# Exploring a minibinder for a MazG domain

The target was the NTP pyrophosphohydrolase MazG putative catalytic core domain-containing protein from Micromonosporaceae.

Target sequence: MDDSIWAAARAARSWLDAANGTGQTELTCRILKLTEEAGEASAAWIGLLGQNPRKGVTHTREDVAAELADVVFTALVAIESLGLDAQTVVGACAGKVRSRLDG

Starting binder sequence: GISYFEFNEAVYQAKLEILREVKPDLDDDDIEERADLAFPVLARFFVASGYTVEEAKEMLERILR

This is the structural model for those sequences.
């Protein structure tokens, strides 16, 4: 059994398709969820920095990392929802970065 | 019909209501902070695409849960 993040993203996409369908509005929600999750990561960082002196430090670096993982996973589900293989798409991105570092 | 301001206000209030359900441990200031994050992007999309208030509210349920 493949329990990779790629398999998890495919399973999550399948679950969402069954629950909510695959119409344009639903696919739009999957894209816009990424924007919202990025905001959550920003909020966690603000909490780590203790920006509200009344509350102090409210988040750890582990909390920030967890929010960033949600951003990554949400993006993978969105790529799968476009009918593309997220591993292939992300792999191409990594290849471009690798090429620039070697170059 | 409703104005852009009335549309945005209704959708923002819906975002606040959903966030209070999803994040019951946050106080009012924190809920407002979370509601403000990303809202300009979401609101511009909803208005530009012509969604009704009811459609935008249903989309927010899917986005925030």
């Amino acid at each position: 059994m493949d329990d990779s993040i790629w398999a998890a993203a495919r399973a999550a996409r399948s679950w969402l398709d069954a629950a909510n369908g695959t119409g344009q509005t639903e696919l739009t929600c999957r894209i816009l969820k990424l924007t919202e999750e990025a905001g959550e990561a920003s909020a966690a960082w603000i909490g780590l920095l203790g920006q509200n002196p009344r509350k102090g430090v409210t988040h750890t670096r582990e909390d920030v990392a967890a929010e960033l993982a949600d951003v990554v996973f949400t993006a993978l589900v969105a790529i799968e929802s476009l009918g593309l293989d997220a591993q292939t798409v992300v792999g191409a991105c990594a290849g471009k970065v690798r090429s620039r570092l070697d170059g | 019909g409703i104005s852009y301001f009335e549309f945005n206000e209704a959708v923002y209030q819906a975002k606040l209501e959903i966030l209070r359900e999803v994040k019951p441990d946050l106080d009012d200031d924190d809920i407002e902070e979370r509601a403000d994050l990303a809202f300009p992007v979401l609101a511009r999309f909803f208005v530009a695409s012509g969604y009704t208030v009811e459609e935008a509210k249903e989309m927010l349920e899917r986005i925030l849960r």

All structures and outcomes here were predicted rather than measured, so real binding may differ.

## 1. K15Y and A38S

Our first mutant, K15Y with A38S, scored above the starting binder. In the binder's first helix, Lys15 had formed a salt bridge with target Glu36, whereas Tyr15 lay against that glutamate and hydrogen-bonded to it. In the second helix, Ser38 kept alanine's contact with target Thr35 and also bonded to Glu36. Hydroxyl groups suit a carboxylate, which may explain the gain, though we could credit neither replacement alone. This mutant became the template, the design on which further changes were made.

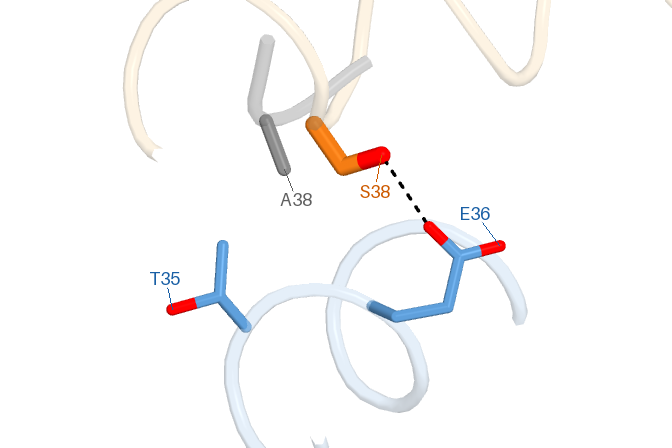
The A38S replacement beside target Thr35 and Glu36, with the old side chain gray, the new one orange and target residues blue. Only one of the repeated predictions is pictured each time, with dashes for its possible hydrogen bonds; the description keeps to bonds found in a majority of the models.

## 2. D27K, L42F and I63M

Next came D27K, L42F and I63M, and the predicted effect was strongly negative. Reversing the charge of binder Asp27 removed its salt bridge to target Lys55. Phe42 kept leucine's contacts with target Leu32 and Thr35 and reached Glu36, while Met63 shifted some of its packing from target Glu36 to Lys33. The lost charge pair was a plausible cause, but so was crowding around the target's helix. The template stayed as it was.

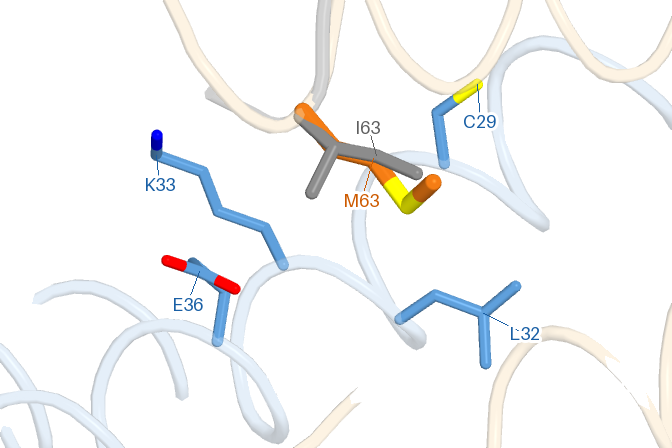
The I63M replacement with target Cys29, Leu32, Lys33 and Glu36.

## 3. D29E, E33F and F45A

Combining D29E, E33F and F45A left the ranking about where it had been. The binder's longer Glu29 held on to target Arg54 and also reached Asn52 and Lys55. Phe33 rested on target Ala43 as well as Ile46, and even the small Ala45 still met target Leu32. However, binder Leu37 and Leu42 lost some packing, so gains and losses may have cancelled. None of these replacements went forward.

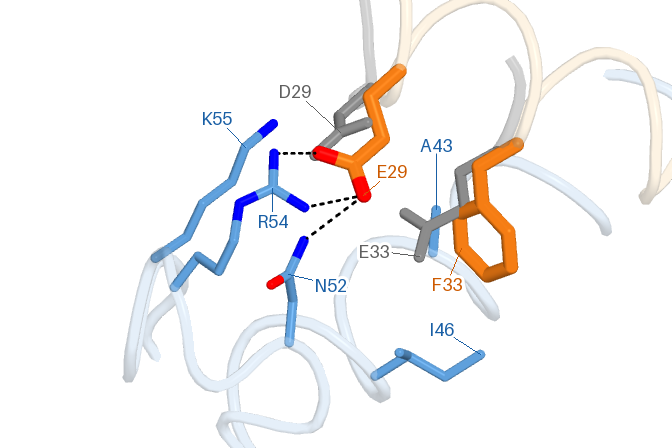
D29E and E33F with target Ala43, Ile46, Asn52, Arg54 and Lys55.

## 4. Y51S, M59S and R65E

The mutant carrying Y51S, M59S and R65E ranked far lower than the template and was dropped. In the binder's third helix, Met59 had stretched across target Thr25, Thr28 and Cys29, but serine only grazed Thr25 and Cys29. Ser51 lost tyrosine's faint contact with the same threonines. Glu65 made a backbone hydrogen bond with target Lys33, which arginine had merely brushed. Stripping side-chain bulk from this patch seemed the likeliest explanation.

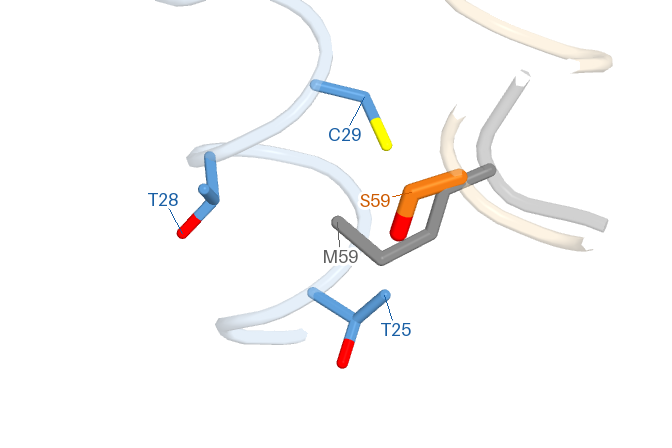
The M59S replacement with target Thr25, Thr28 and Cys29.

## 5. L64T

On its own, L64T scored roughly level with the template. Binder Leu64 had leaned against target Glu36, which the shorter threonine hardly reached. Binder Tyr15 also let go of Glu36, while binder Lys23 gained a salt bridge with target Glu40. Either the new contacts compensated, or the lost ones mattered less than we might have guessed. Leucine stayed.

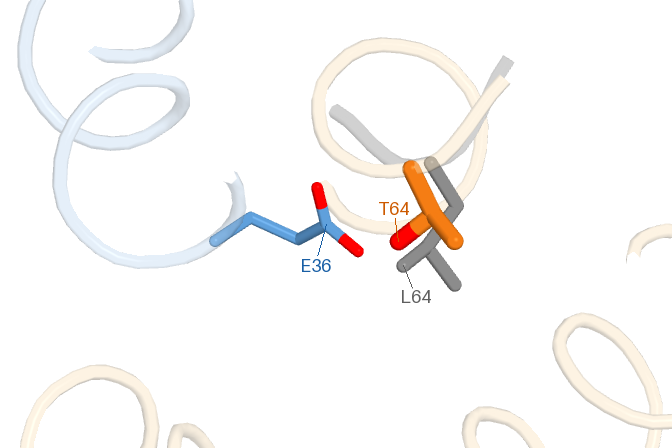
The L64T replacement beside target Glu36.

## 6. V11I, L42M and S49L

Together, V11I, L42M and S49L were predicted to boost binding. Binder Leu42 had touched target Leu32 and Thr35, but the flexible methionine settled against Glu36 instead. Leu49 just reached target Thr28, where serine had made no lasting contact, and nearby binder Tyr51 came to rest on target Thr25. Binder position 11 stayed off the interface. An improved fit was a reasonable inference, although its source was not isolated. All three replacements entered the template.

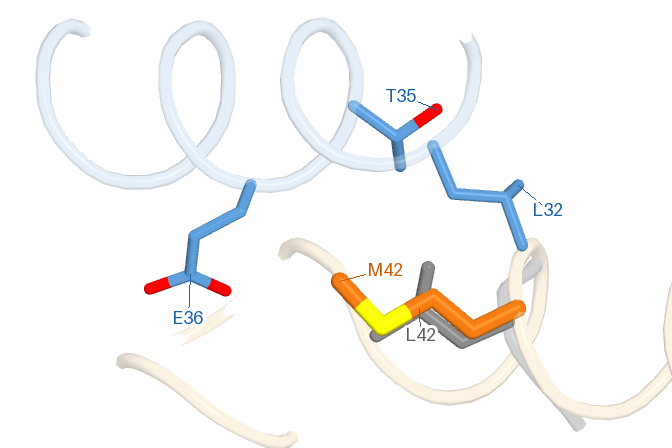
The L42M replacement with target Leu32, Thr35 and Glu36.

## 7. T52S, R62L and L64H

With T52S, R62L and L64H, the mutant was far inferior by the score. Leu62 preserved arginine's packing against target Cys29 but could not supply its salt bridge to Glu26. His64 added a hydrogen bond to target Glu36, while binder Ser38 switched from that glutamate to the backbone of target Thr35. Binder position 52 had no stable partner before or after. The missing salt bridge and the polar histidine were both suspects, and the template was unchanged.

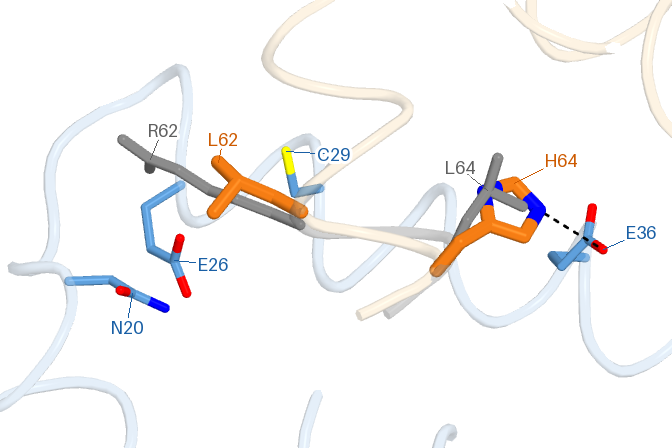
R62L and L64H with target Asn20, Glu26, Cys29 and Glu36.

## 8. F45V

The single replacement F45V had a positive predicted effect. In the binder's second helix, valine touched target Leu32 just as phenylalanine had, and binder Tyr51 gained a hydrogen bond to target Thr28. Alanine had also preserved the Leu32 contact in the third mutant, so the ring appeared unnecessary. Perhaps a compact side chain let the neighbouring loop settle more favorably. Val45 joined the template.

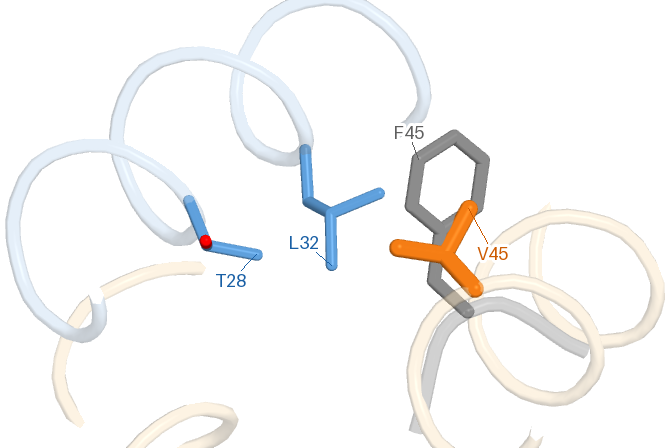
The F45V replacement with target Thr28 and Leu32.

## 9. M59E

M59E was predicted to diminish binding sharply. Glutamate still lay against target Thr25 and Cys29, and even hydrogen-bonded to the latter's backbone, but it lost methionine's contact with Thr28. Binder Tyr51 came away from both threonines, and binder Arg62 from Cys29. Because this replacement came alone, we could assign the damage to it. Partly burying a charge probably cost more than the hydrogen bond repaid. Methionine remained.

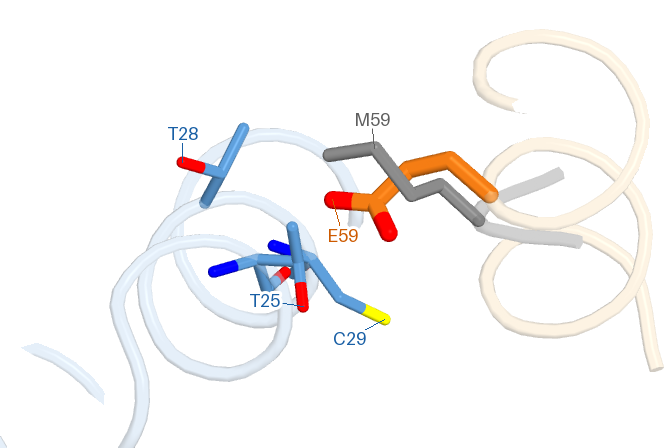
The M59E replacement with target Thr25, Thr28 and Cys29.

## 10. A10K, A35V and T52S

The predicted effect of A10K, A35V and T52S was essentially neutral. None of these binder positions held a stable target contact before or after. Elsewhere, binder Ile63 gained packing against target Lys33 and Glu36, while binder Tyr15 and Ser38 lost their hydrogen bonds to Glu36. That gave us reason for caution about treating those bonds as essential. The mutant was set aside.

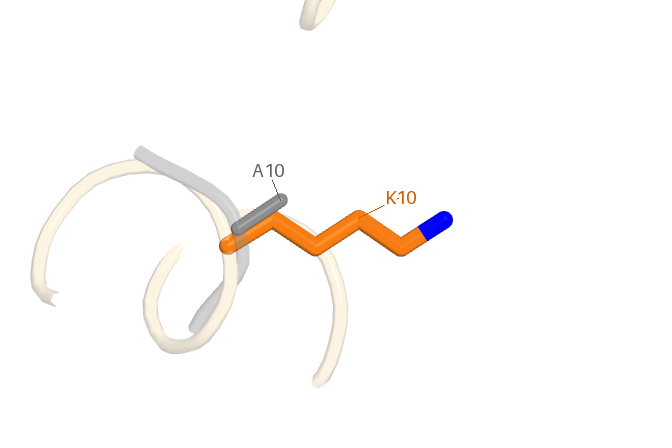
The A10K replacement, with no target residue near enough to draw.

## 11. A10K

Tried alone, A10K ranked alongside the template. Neither alanine nor lysine engaged the target from this position in the binder's first helix, and the other contacts were undisturbed. This suggested that the previous mutant's rearrangements had involved its other replacements. The template kept Ala10.

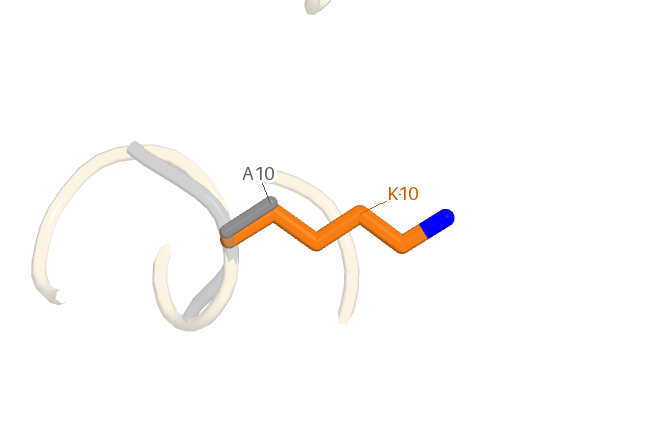
A close-up of A10K, with no target residue within drawing range.

## 12. R34L, L49N and L64H

The combination of R34L, L49N and L64H scored far below the template and was discarded. Binder Arg34 had formed salt bridges with target Glu36 and Glu40, whereas leucine kept only the packing against Glu40. Asn49 skimmed target Gln24 instead of Thr28, and His64 lay on Glu36 as leucine had. Binder Tyr15, Ser38 and Met42 all lost interactions with Glu36. Removing a positive charge from this acidic patch probably hurt, although His64 had now appeared in two poorly ranked mutants.

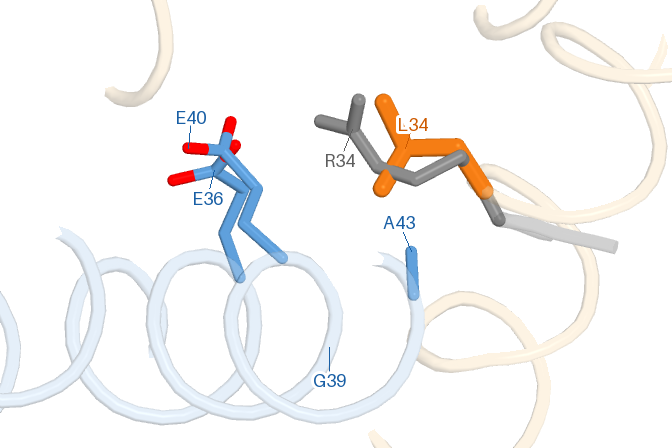
The R34L replacement with target Glu36, Gly39, Glu40 and Ala43.

## 13. D30N and E33G

D30N paired with E33G ranked lower than the template. Neutral Asn30 offered target Lys55 a hydrogen bond where aspartate had made a salt bridge. Gly33 had no side chain to take over glutamate's contact with target Ile46, and glycine also tends to loosen helices. Either change in the binder's second helix could have accounted for the decline, and neither was kept.

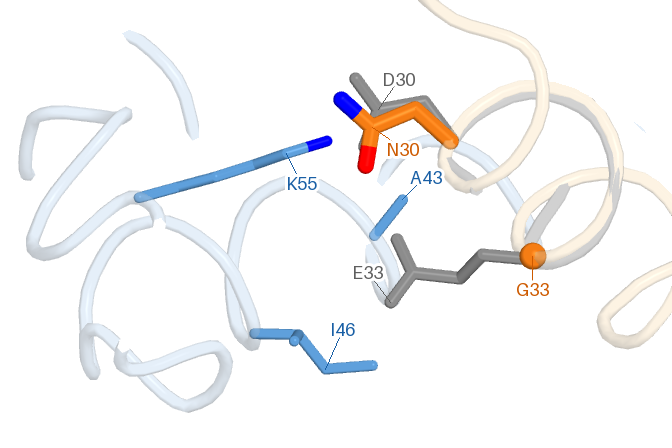
D30N and E33G with target Ala43, Ile46 and Lys55.

## 14. N8V and E9A

The score hardly moved with N8V and E9A. Both put nonpolar side chains in place of polar ones in the binder's first helix, at positions with no persistent target contact in either form. The interface apparently had little stake in this chemistry, and the template retained Asn8 and Glu9.

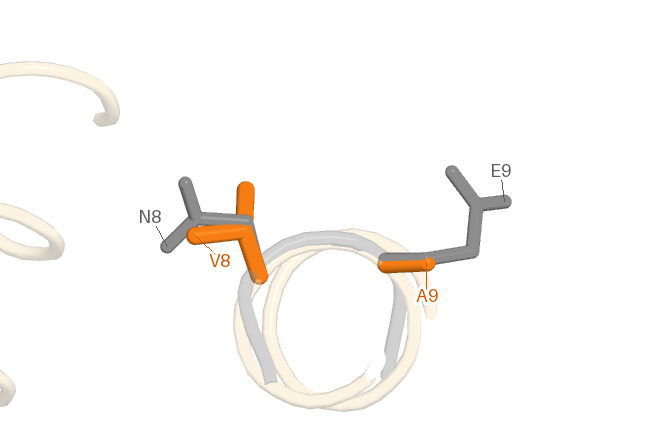
N8V and E9A, with no target residue close enough to appear.

## 15. F46I and Y51S

By the score, the mutant with F46I and Y51S was inferior. Binder Ile46 maintained phenylalanine's contact with target Leu32. Ser51, however, lost tyrosine's packing against target Thr25 and its hydrogen bond to Thr28. Serine also carries a hydroxyl, but presumably on too short an arm. That was the more visible explanation, though a poorer fit at binder position 46 remained possible. The template stood.

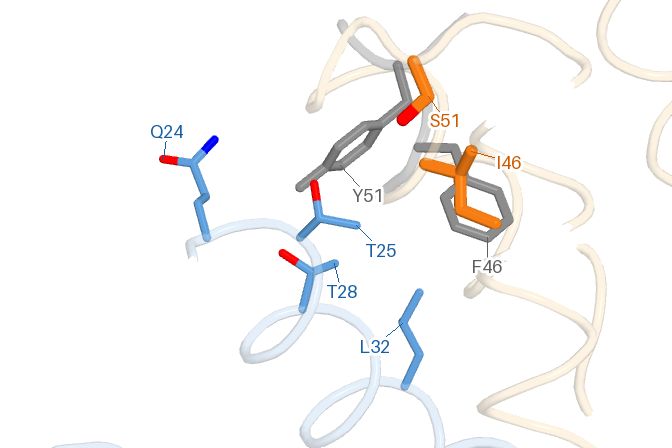
Y51S and F46I with target Gln24, Thr25, Thr28 and Leu32.

## 16. K57R

K57R made no appreciable difference to predicted binding. It preserved a positive charge in the binder's third helix, where neither lysine nor arginine made lasting contact with the target. There was probably little to gain or lose, and the replacement was not adopted.

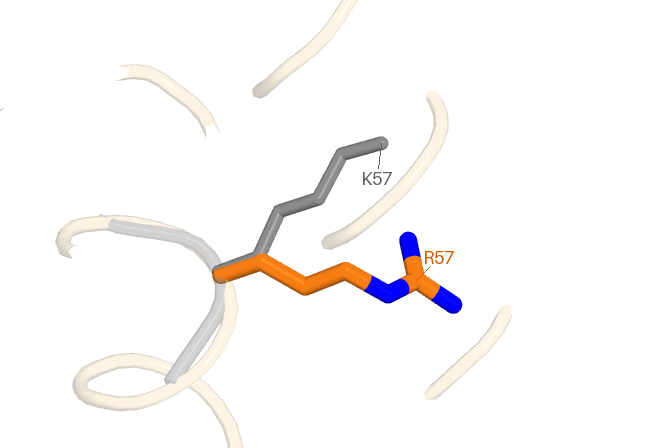
The K57R replacement, with no target residue near enough to show.

## What the predictions favored

The best design overall was the eighth mutant, carrying V11I, K15Y, A38S, L42M, F45V and S49L. It ranked far higher than the starting binder, and its interface was predicted with confidence.

Final binder sequence: GISYFEFNEAIYQAYLEILREVKPDLDDDDIEERADLSFPVMARVFVALGYTVEEAKEMLERILR

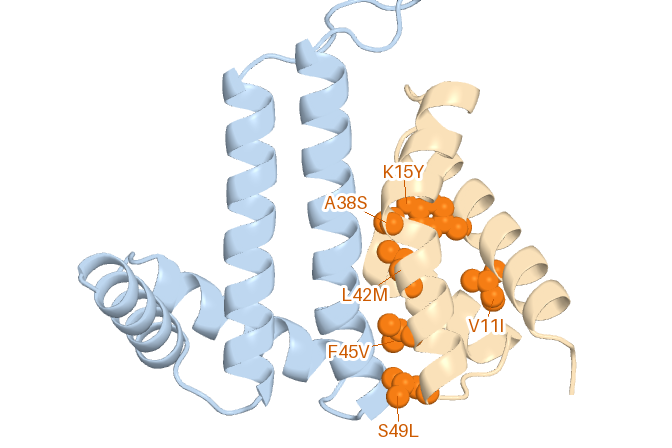
The whole final complex, with the target pale blue, the binder pale orange and side chains that differ from the start as orange spheres.

So what did this target ask of a binder? Around target Thr25, Thr28, Cys29 and Leu32, the predictions favored a largely hydrophobic cover. The binder supplied it through a long, uncharged Met59, a compact Val45, Phe46 and Ile63, with Tyr51 adding a ring and a hydroxyl. The clearest evidence concerned positions 45 and 59, each of which was changed alone. Farther along, binder Val41 covered target Thr35, and binder Leu37 covered target Gly39, Ser42 and Ala43.

Beside that surface, the predictions favored complementary charges: binder Arg34 for target Glu36 and Glu40, binder Arg62 for target Glu26, and the binder's acidic positions 27, 29 and 30 for target Arg54 and Lys55. Target Glu36 also accommodated hydroxyls from binder Tyr15 and Ser38 and nonpolar contact from Met42 and Leu64.

Replacements confined to positions off the interface made little difference. The clearest thing to avoid was a negative charge at binder position 59. With less certainty, because the replacements came in groups, the predictions also disfavored serine at binder positions 51 and 59, glycine at 33, histidine at 64, and giving up the charges at 27, 30, 34 and 62.